The target is a glutaredoxin from Bacilli.

Target sequence: MENNILYYSDVCPDTKSFLNELNRLEVRFKSVNITESISNLKEFLAVRDNEAVFNDKKETNQVGIPVLVTEDKEYLFDGEQLRNKFDN

Starting antibody Fv, numbered sequentially along its heavy (H:) and light (L:) chains: VH: QVHLQQSGAELLRPGTSVKMSCKASGYTSTIRALGWTKQRPGHGLEWIGDIHTNSGITNYNEKFKGKATLTADKSSSTAYMQFSSLTSEDSAIYYCARLPFPYSDEDAKSYWGQGTSVTVSS VL: DIILTQDELSNPVTSGESVSISCRSSKSLLLPGVGNMLNWFLQRPGQSPQLLIYLASKRYSGVSDRFSGSGSGTDFTLEISRVKAEDVGVYYCQQDLETSITFGGGTKLEIK

Folding the sequences together gives this model.
Amino acid sequence: MENNILYYSDVCPDTKSFLNELNRLEVRFKSVNITESISNLKEFLAVRDNEAVFNDKKETNQVGIPVLVTEDKEYLFDGEQLRNKFDN
Amino acid sequence: QVHLQQSGAELLRPGTSVKMSCKASGYTSTIRALGWTKQRPGHGLEWIGDIHTNSGITNYNEKFKGKATLTADKSSSTAYMQFSSLTSEDSAIYYCARLPFPYSDEDAKSYWGQGTSVTVSS
Amino acid sequence: DIILTQDELSNPVTSGESVSISCRSSKSLLLPGVGNMLNWFLQRPGQSPQLLIYLASKRYSGVSDRFSGSGSGTDFTLEISRVKAEDVGVYYCQQDLETSITFGGGTKLEIK
């Protein structure tokens, strides 16, 4: 993976705060809006269903977005995780 | 006043490499992302790549992969770009810049260095 | 890669007149939930580029209200009213919808 990838939906309530933190941290990413197309949803599900880090999300019936997947394959789900990666 | 200060002009031989620098100063918080552009005489701007200085994460224009190497030293607030295997096509002005991050209205700041002129003589 | 196409101005502009500069994108630049990911820069002769407009239509801090941006999706316009000598230079559009950032080819503004 050559880029940071944000999997998100513009209708998810956590999206705005997540984007604000990415902006403050000056993080560039390719965006994939999973509610915009079936193709985008399938791209996300290929990640979600094959990575153990999503097991807790699946067990609690959460979609698992927003999530930033870094180019070095870290999975960042909230502002604290973003700050730990980019603010230190 | 935020300032991006670039290293001085370079005159180089074909087949050599060059490493140029961009130092951020006057900023009350650390600039985290710095990018690089190429501008040949009579041509427009071409994005090369960027580096996030805190994480070391880089993004490259595919055209410049293997050609450009971006590094940073966050303790000195300095980014570096190294070009390898120089040819006459690499003769250009190279700018470092912080391009806007407009995912929020609050922080669309943009800063550009003065440019580094690179001349590759045959 | 997203290709940005800018047309040339056919003639130098008379000082005090208005001019429109176009930018067309090969792909929609709309990011749902954010806006149109297009910026406008001016590069005056011998200077570094400077930001004028971000998110297609928002003026950067300190930029004169003579500059306005408009458009959505694939078609964008920079309007410069009451053109002055200080506006001479090359105008570039730039997209940051994707991490592979691209610039338009530039539109040169000259005053006769």

All structures and binding effects here are computed predictions, not laboratory measurements.

The first mutant carries H:D50E, in CDR-H2, where the aspartate forms a salt bridge with target R28. Predicted affinity increases over the starting design, and this mutant becomes the baseline. Glutamate keeps the bridge and also packs against R28, probably thanks to its extra methylene, while H:P100 gains a backbone hydrogen bond to the same arginine.

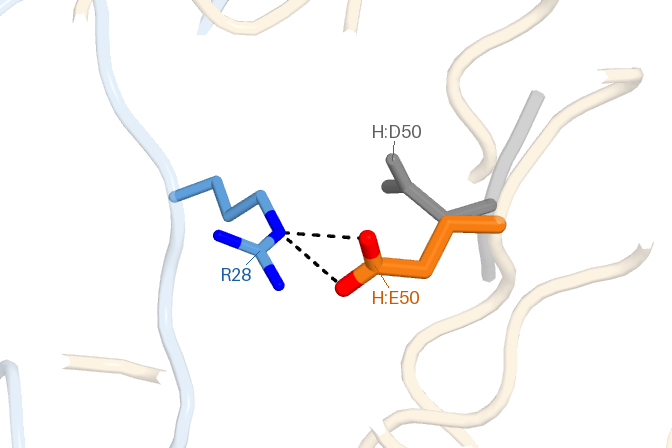
H:D50E beside target R28, with the old side chain gray, the new one orange and the target blue. Throughout, dashed lines are the polar contacts of just the one model drawn; the text counts only contacts that most of the models share.

H:I57E/L:L31F replaces a CDR-H2 isoleucine lying against target E71 and F86 and a CDR-L1 leucine resting on target Y8. The mutant is predicted to gain affinity, and both edits are kept. H:E57 retains the packing and hydrogen-bonds to target N4, despite the nearby negative charges of E71 and D72. The larger L:F31 covers Y8, F29 and S31. Either edit could supply the gain.

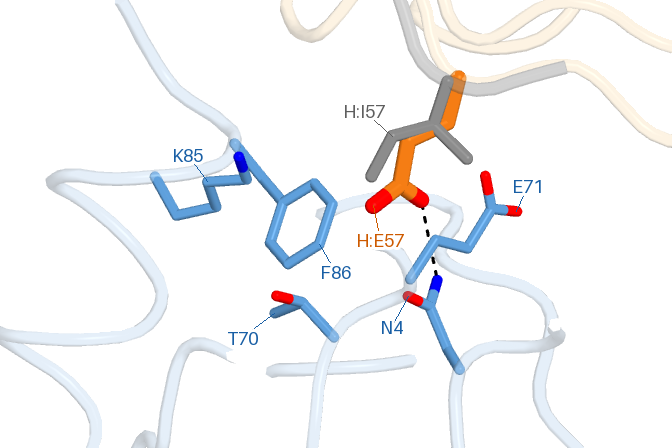
H:I57E with target N4, E71 and F86.

H:R32K alters a CDR-H1 arginine that packs on target L25 and E26, bridges to D87 and hydrogen-bonds to the backbone of R24, close to that residue's like charge. Its own backbone bonds to E26. In the model, the edit makes the binder less sticky, so it is dropped. Lysine preserves everything except the bond to R24, the likely cost.

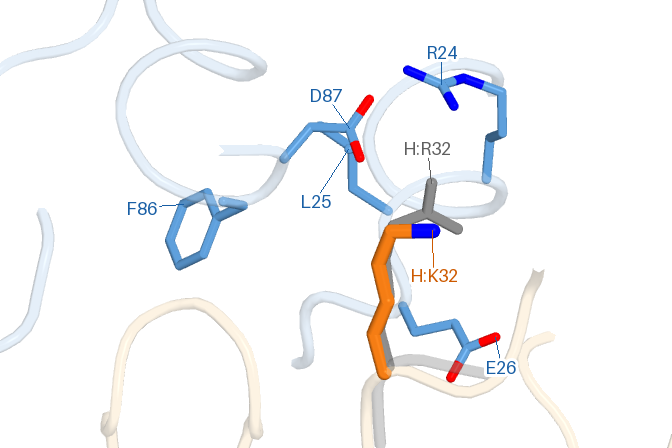
H:R32K with target R24, L25, E26 and D87.

H:T30K/H:R32K/L:P32V/L:T99V combines that edit with three others. H:T30 grazes target E26; L:P32 packs on D10 and makes a backbone bond to Y8; L:T99, in CDR-L3, hydrogen-bonds to N3 and packs on N3, R28 and F29. Placed in the baseline, the set shifts predicted binding favorably, and all four are carried forward. No contact is added, and the side-chain bonds to R24 and N3 disappear, so the contacts do not explain the gain. Since H:R32K alone was unfavorable, the benefit presumably involves the other edits.

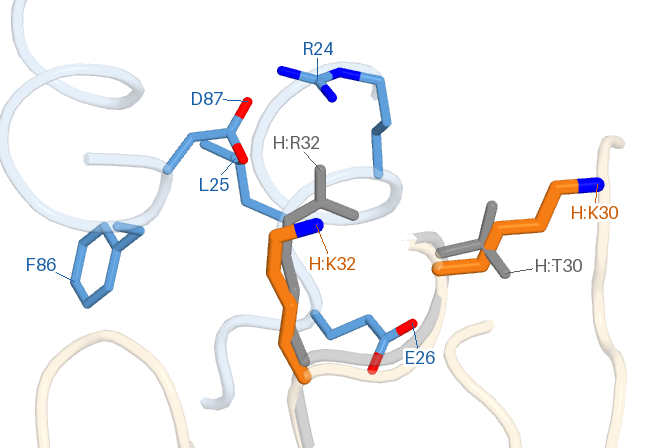
H:T30K/H:R32K with target R24, E26 and D87.

H:H52T/H:Y103K changes two rings. The histidine bonds to the backbone of target L25 and packs on F86; the CDR-H3 tyrosine packs on N23 and F29, with a backbone bond to N23. This mutant performs far worse than the baseline in the prediction. H:T52 makes no stable contact, and neighboring H:N54 and H:S55 let go of F86. H:K103 keeps the backbone bond and F29 but loses the packing on N23. Loosening of CDR-H2 is a plausible cause, though the edits are not separated.

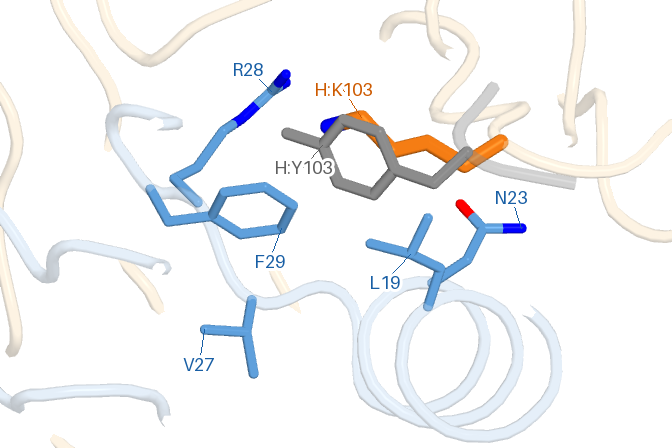
H:Y103K with target L19, N23 and F29.

H:P102Y/H:Y103H changes the same tyrosine and the preceding proline, which only brushes target N23. With this pair included, the binder is expected to underperform the baseline badly. H:Y102 makes a backbone bond to N23, but H:H103 scarcely reaches N23 and leaves F29. Target R28 gains a salt bridge to L:D96 and loses its bond to H:P100. The pattern suggests a rearranged CDR-H3.

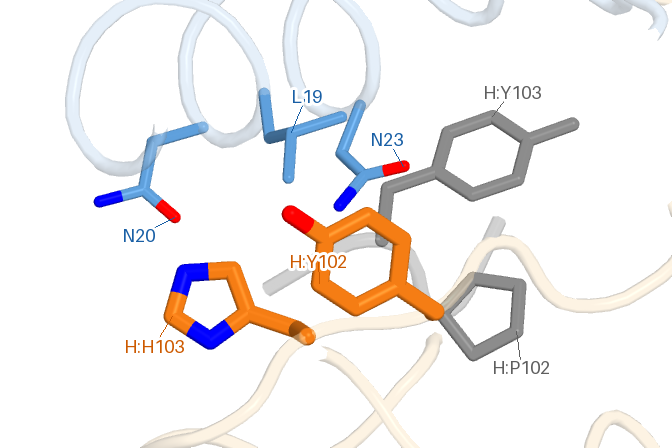
H:P102Y/H:Y103H with target L19, N20 and N23, the old binder laid onto the new pose.

H:S55G/H:F101T/H:Y103W/H:S104Y replaces serines touching target F86 and N20, the tyrosine on N23 and F29, and a phenylalanine spanning E26, V27 and R28. Predicted affinity decreases sharply. No reliable pose emerges, so no single edit can be blamed, although removing one ring while enlarging two nearby residues could spoil the fit of CDR-H3.

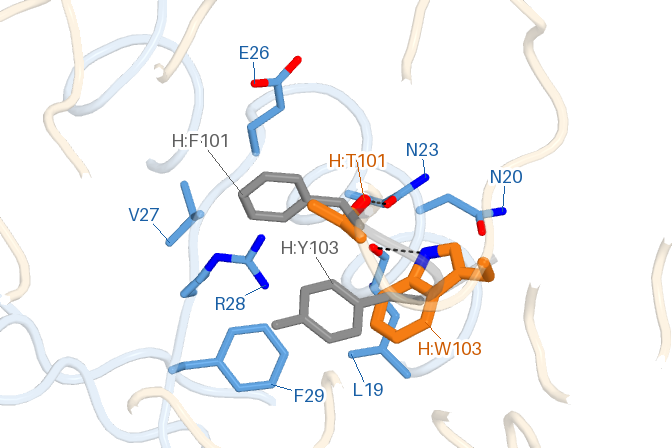
H:F101T/H:Y103W with target N23, E26, V27, R28 and F29.

H:R98G/L:I101T removes a CDR-H3 arginine that packs and forms a salt bridge with target E26, and a CDR-L3 isoleucine lying against R28. The mutant is predicted to lose much affinity. Its placement is uncertain, but glycine cannot pair with a carboxylate, and threonine offers less nonpolar surface to the stem of R28.

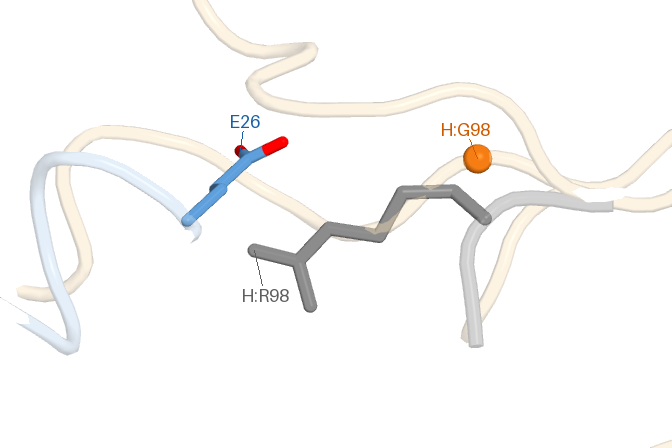
H:R98G with target E26, the mutant laid onto the baseline's pose.

H:P100A/L:D96Q changes the proline whose backbone bonds to target R28 and an aspartate at the edge of that arginine's reach. The pair renders the modelled binder far less sticky. L:Q96 remains marginal, H:A100 loses steady contact, and H:F101 moves from E26, V27 and R28 to F29. The rigid proline may be what holds its neighbor in position.

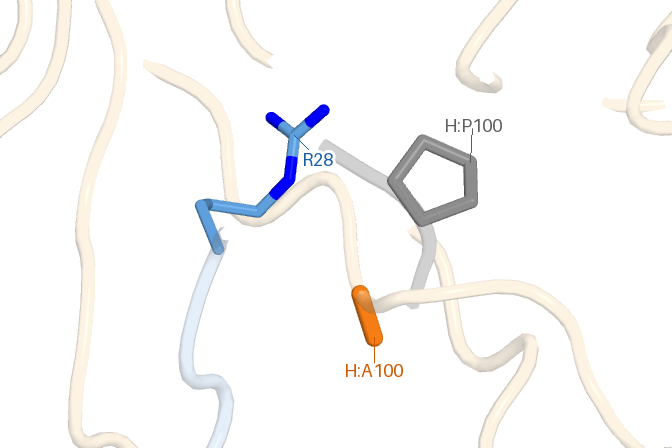
H:P100A with target R28.

H:F101A/L:G33Y removes the ring across target E26, V27 and R28 and enlarges a CDR-L1 glycine that just meets D10. Introduced into the baseline, these edits shift predicted binding very unfavorably. The model finds no convincing pose; lost packing, crowding by the tyrosine, or both could be responsible.

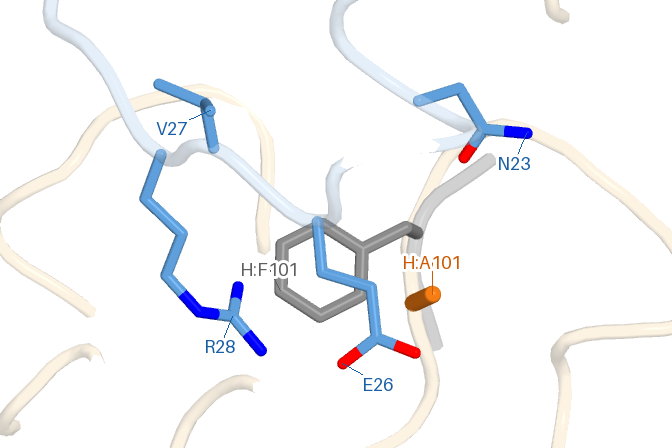
H:F101A with target E26, V27 and R28.

H:E57K/H:T58I/H:L99G/H:Y103K replaces the glutamate bonded to target N4, the tyrosine on N23 and F29, and two residues that skim E71 and R28, respectively. Against the target, the mutant is computed to fare far worse than the baseline. Without a dependable pose the cause stays open, though this is another loss involving H:Y103.

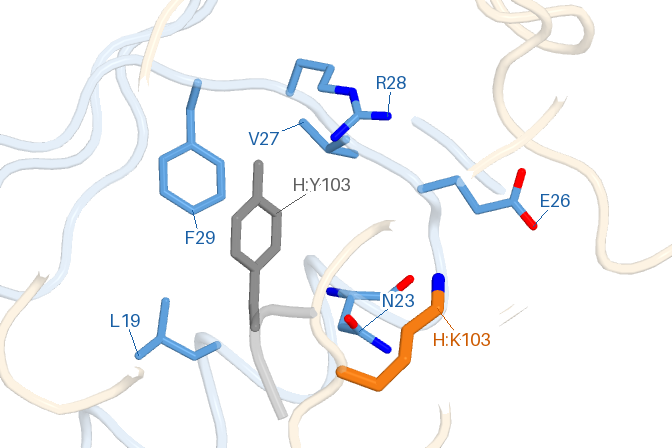
H:Y103K with target N23 and F29, the mutant laid onto the baseline's pose.

H:F101L changes only the phenylalanine on target E26, V27 and R28. With leucine there, the binder is expected to fall far short of the baseline. Leucine still meets E26 and R28 but misses V27, and the bond from H:P100 to R28 is lost. Hydrophobicity alone seems insufficient: a broad, flat ring probably suits this site, consistent with the threonine and alanine mutants.

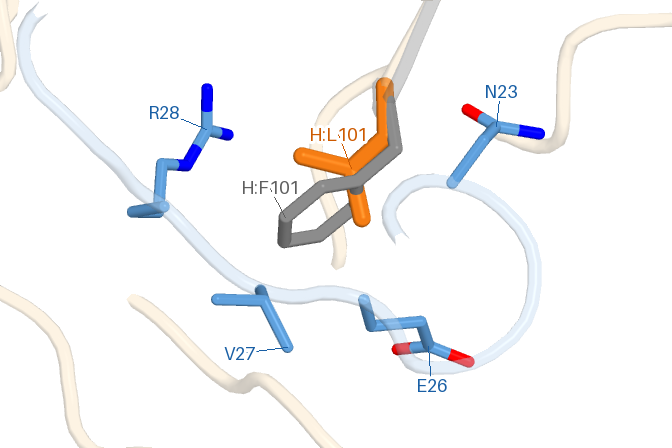
H:F101L with target E26, V27 and R28.

L:F31V shrinks the side chain covering target Y8, F29 and S31. Predicted affinity drops steeply relative to the baseline. Valine hardly touches Y8 or S31 and loses F29, although H:Y103 picks up target L19. This partly aromatic patch apparently needs a residue large enough to span it.

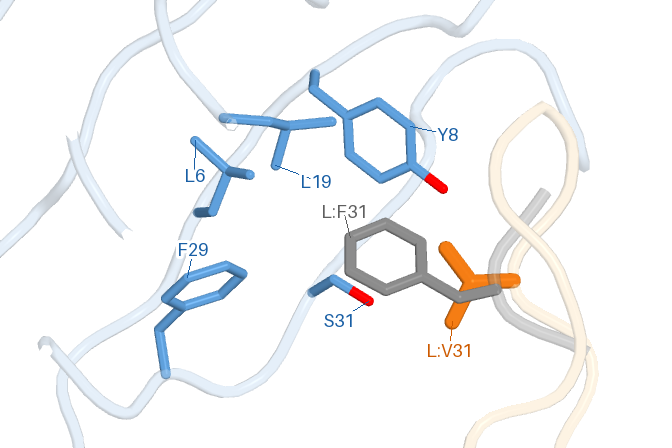
L:F31V with target Y8, F29 and S31.

H:E57K/H:P102A reverses the charge of the glutamate that bonds to target N4 and packs on E71 and F86, and replaces the proline near N23. The mutant is predicted to lose a great deal of affinity. Lysine forms a salt bridge with E71 but gives up the N4 bond and the packing. H:A102 stays peripheral, and H:R98 stops packing on E26. The new charge pair evidently cannot offset the lost contacts, a possibly looser CDR-H3, or both.

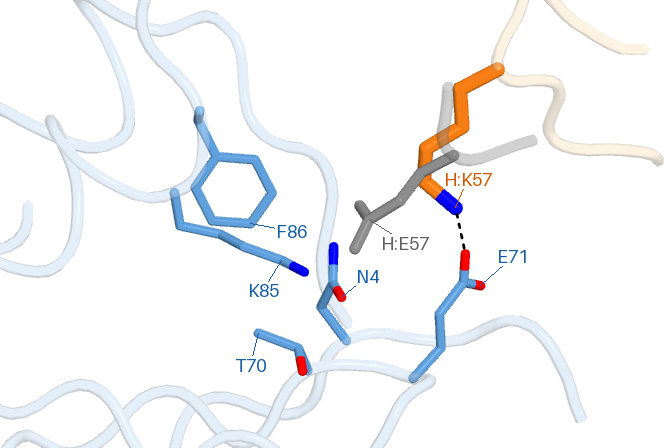
H:E57K with target N4, E71 and F86.

L:V32P/L:V99T restores two starting residues, replacing the valines that contact target Y8 and D10, and N3, R28 and F29. The reversion leaves the binder less sticky in the prediction, so the valines stay. All their contacts persist, and threonine even regains its bond to N3, so the contacts offer no explanation. The valines help as a pair, but their separate shares are unknown.

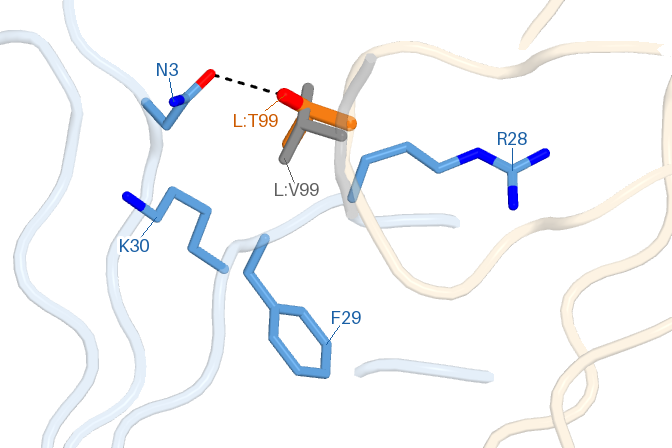
L:V99T with target N3, R28 and F29.

The best design is thus the baseline carrying H:T30K/H:R32K/H:D50E/H:I57E/L:L31F/L:P32V/L:T99V. It is predicted to bind far better than the start, with a confidently modelled interface.

Final sequence: VH: QVHLQQSGAELLRPGTSVKMSCKASGYTSKIKALGWTKQRPGHGLEWIGEIHTNSGETNYNEKFKGKATLTADKSSSTAYMQFSSLTSEDSAIYYCARLPFPYSDEDAKSYWGQGTSVTVSS VL: DIILTQDELSNPVTSGESVSISCRSSKSLLFVGVGNMLNWFLQRPGQSPQLLIYLASKRYSGVSDRFSGSGSGTDFTLEISRVKAEDVGVYYCQQDLEVSITFGGGTKLEIK

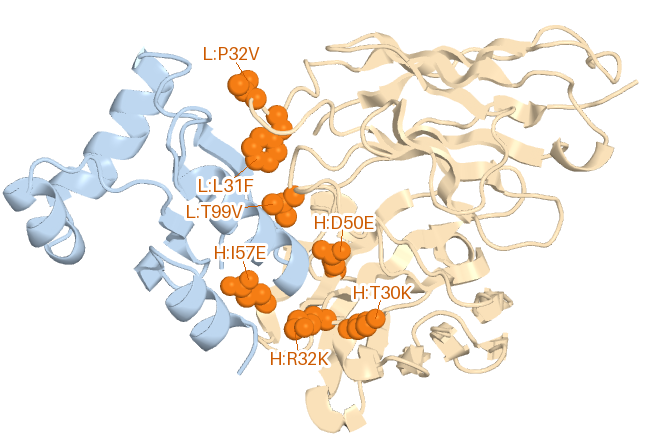
The final complex, with the target pale blue, the binder pale orange and side chains that differ from the start as orange spheres.

The predictions favor a binder that grips the target from N23 to F29 and extends to Y8 and F86. Single edits give the clearest guidance: glutamate at H:50 to reach target R28, phenylalanine at H:101 across E26 to R28, and phenylalanine at L:31 over Y8 and F29. H:32 pairs a positive charge with target D87; arginine beats lysine in isolation, although the best design carries lysine.

Combined edits more tentatively support H:R98 opposite target E26, H:H52 on F86, H:Y103 on N23 and F29, H:E57 near N4, prolines at H:100 and H:102, and valines at L:32 and L:99. The models disfavor shrinking the interface rings or disturbing CDR-H3, and a new salt bridge is no assurance of better predicted binding when packing is lost.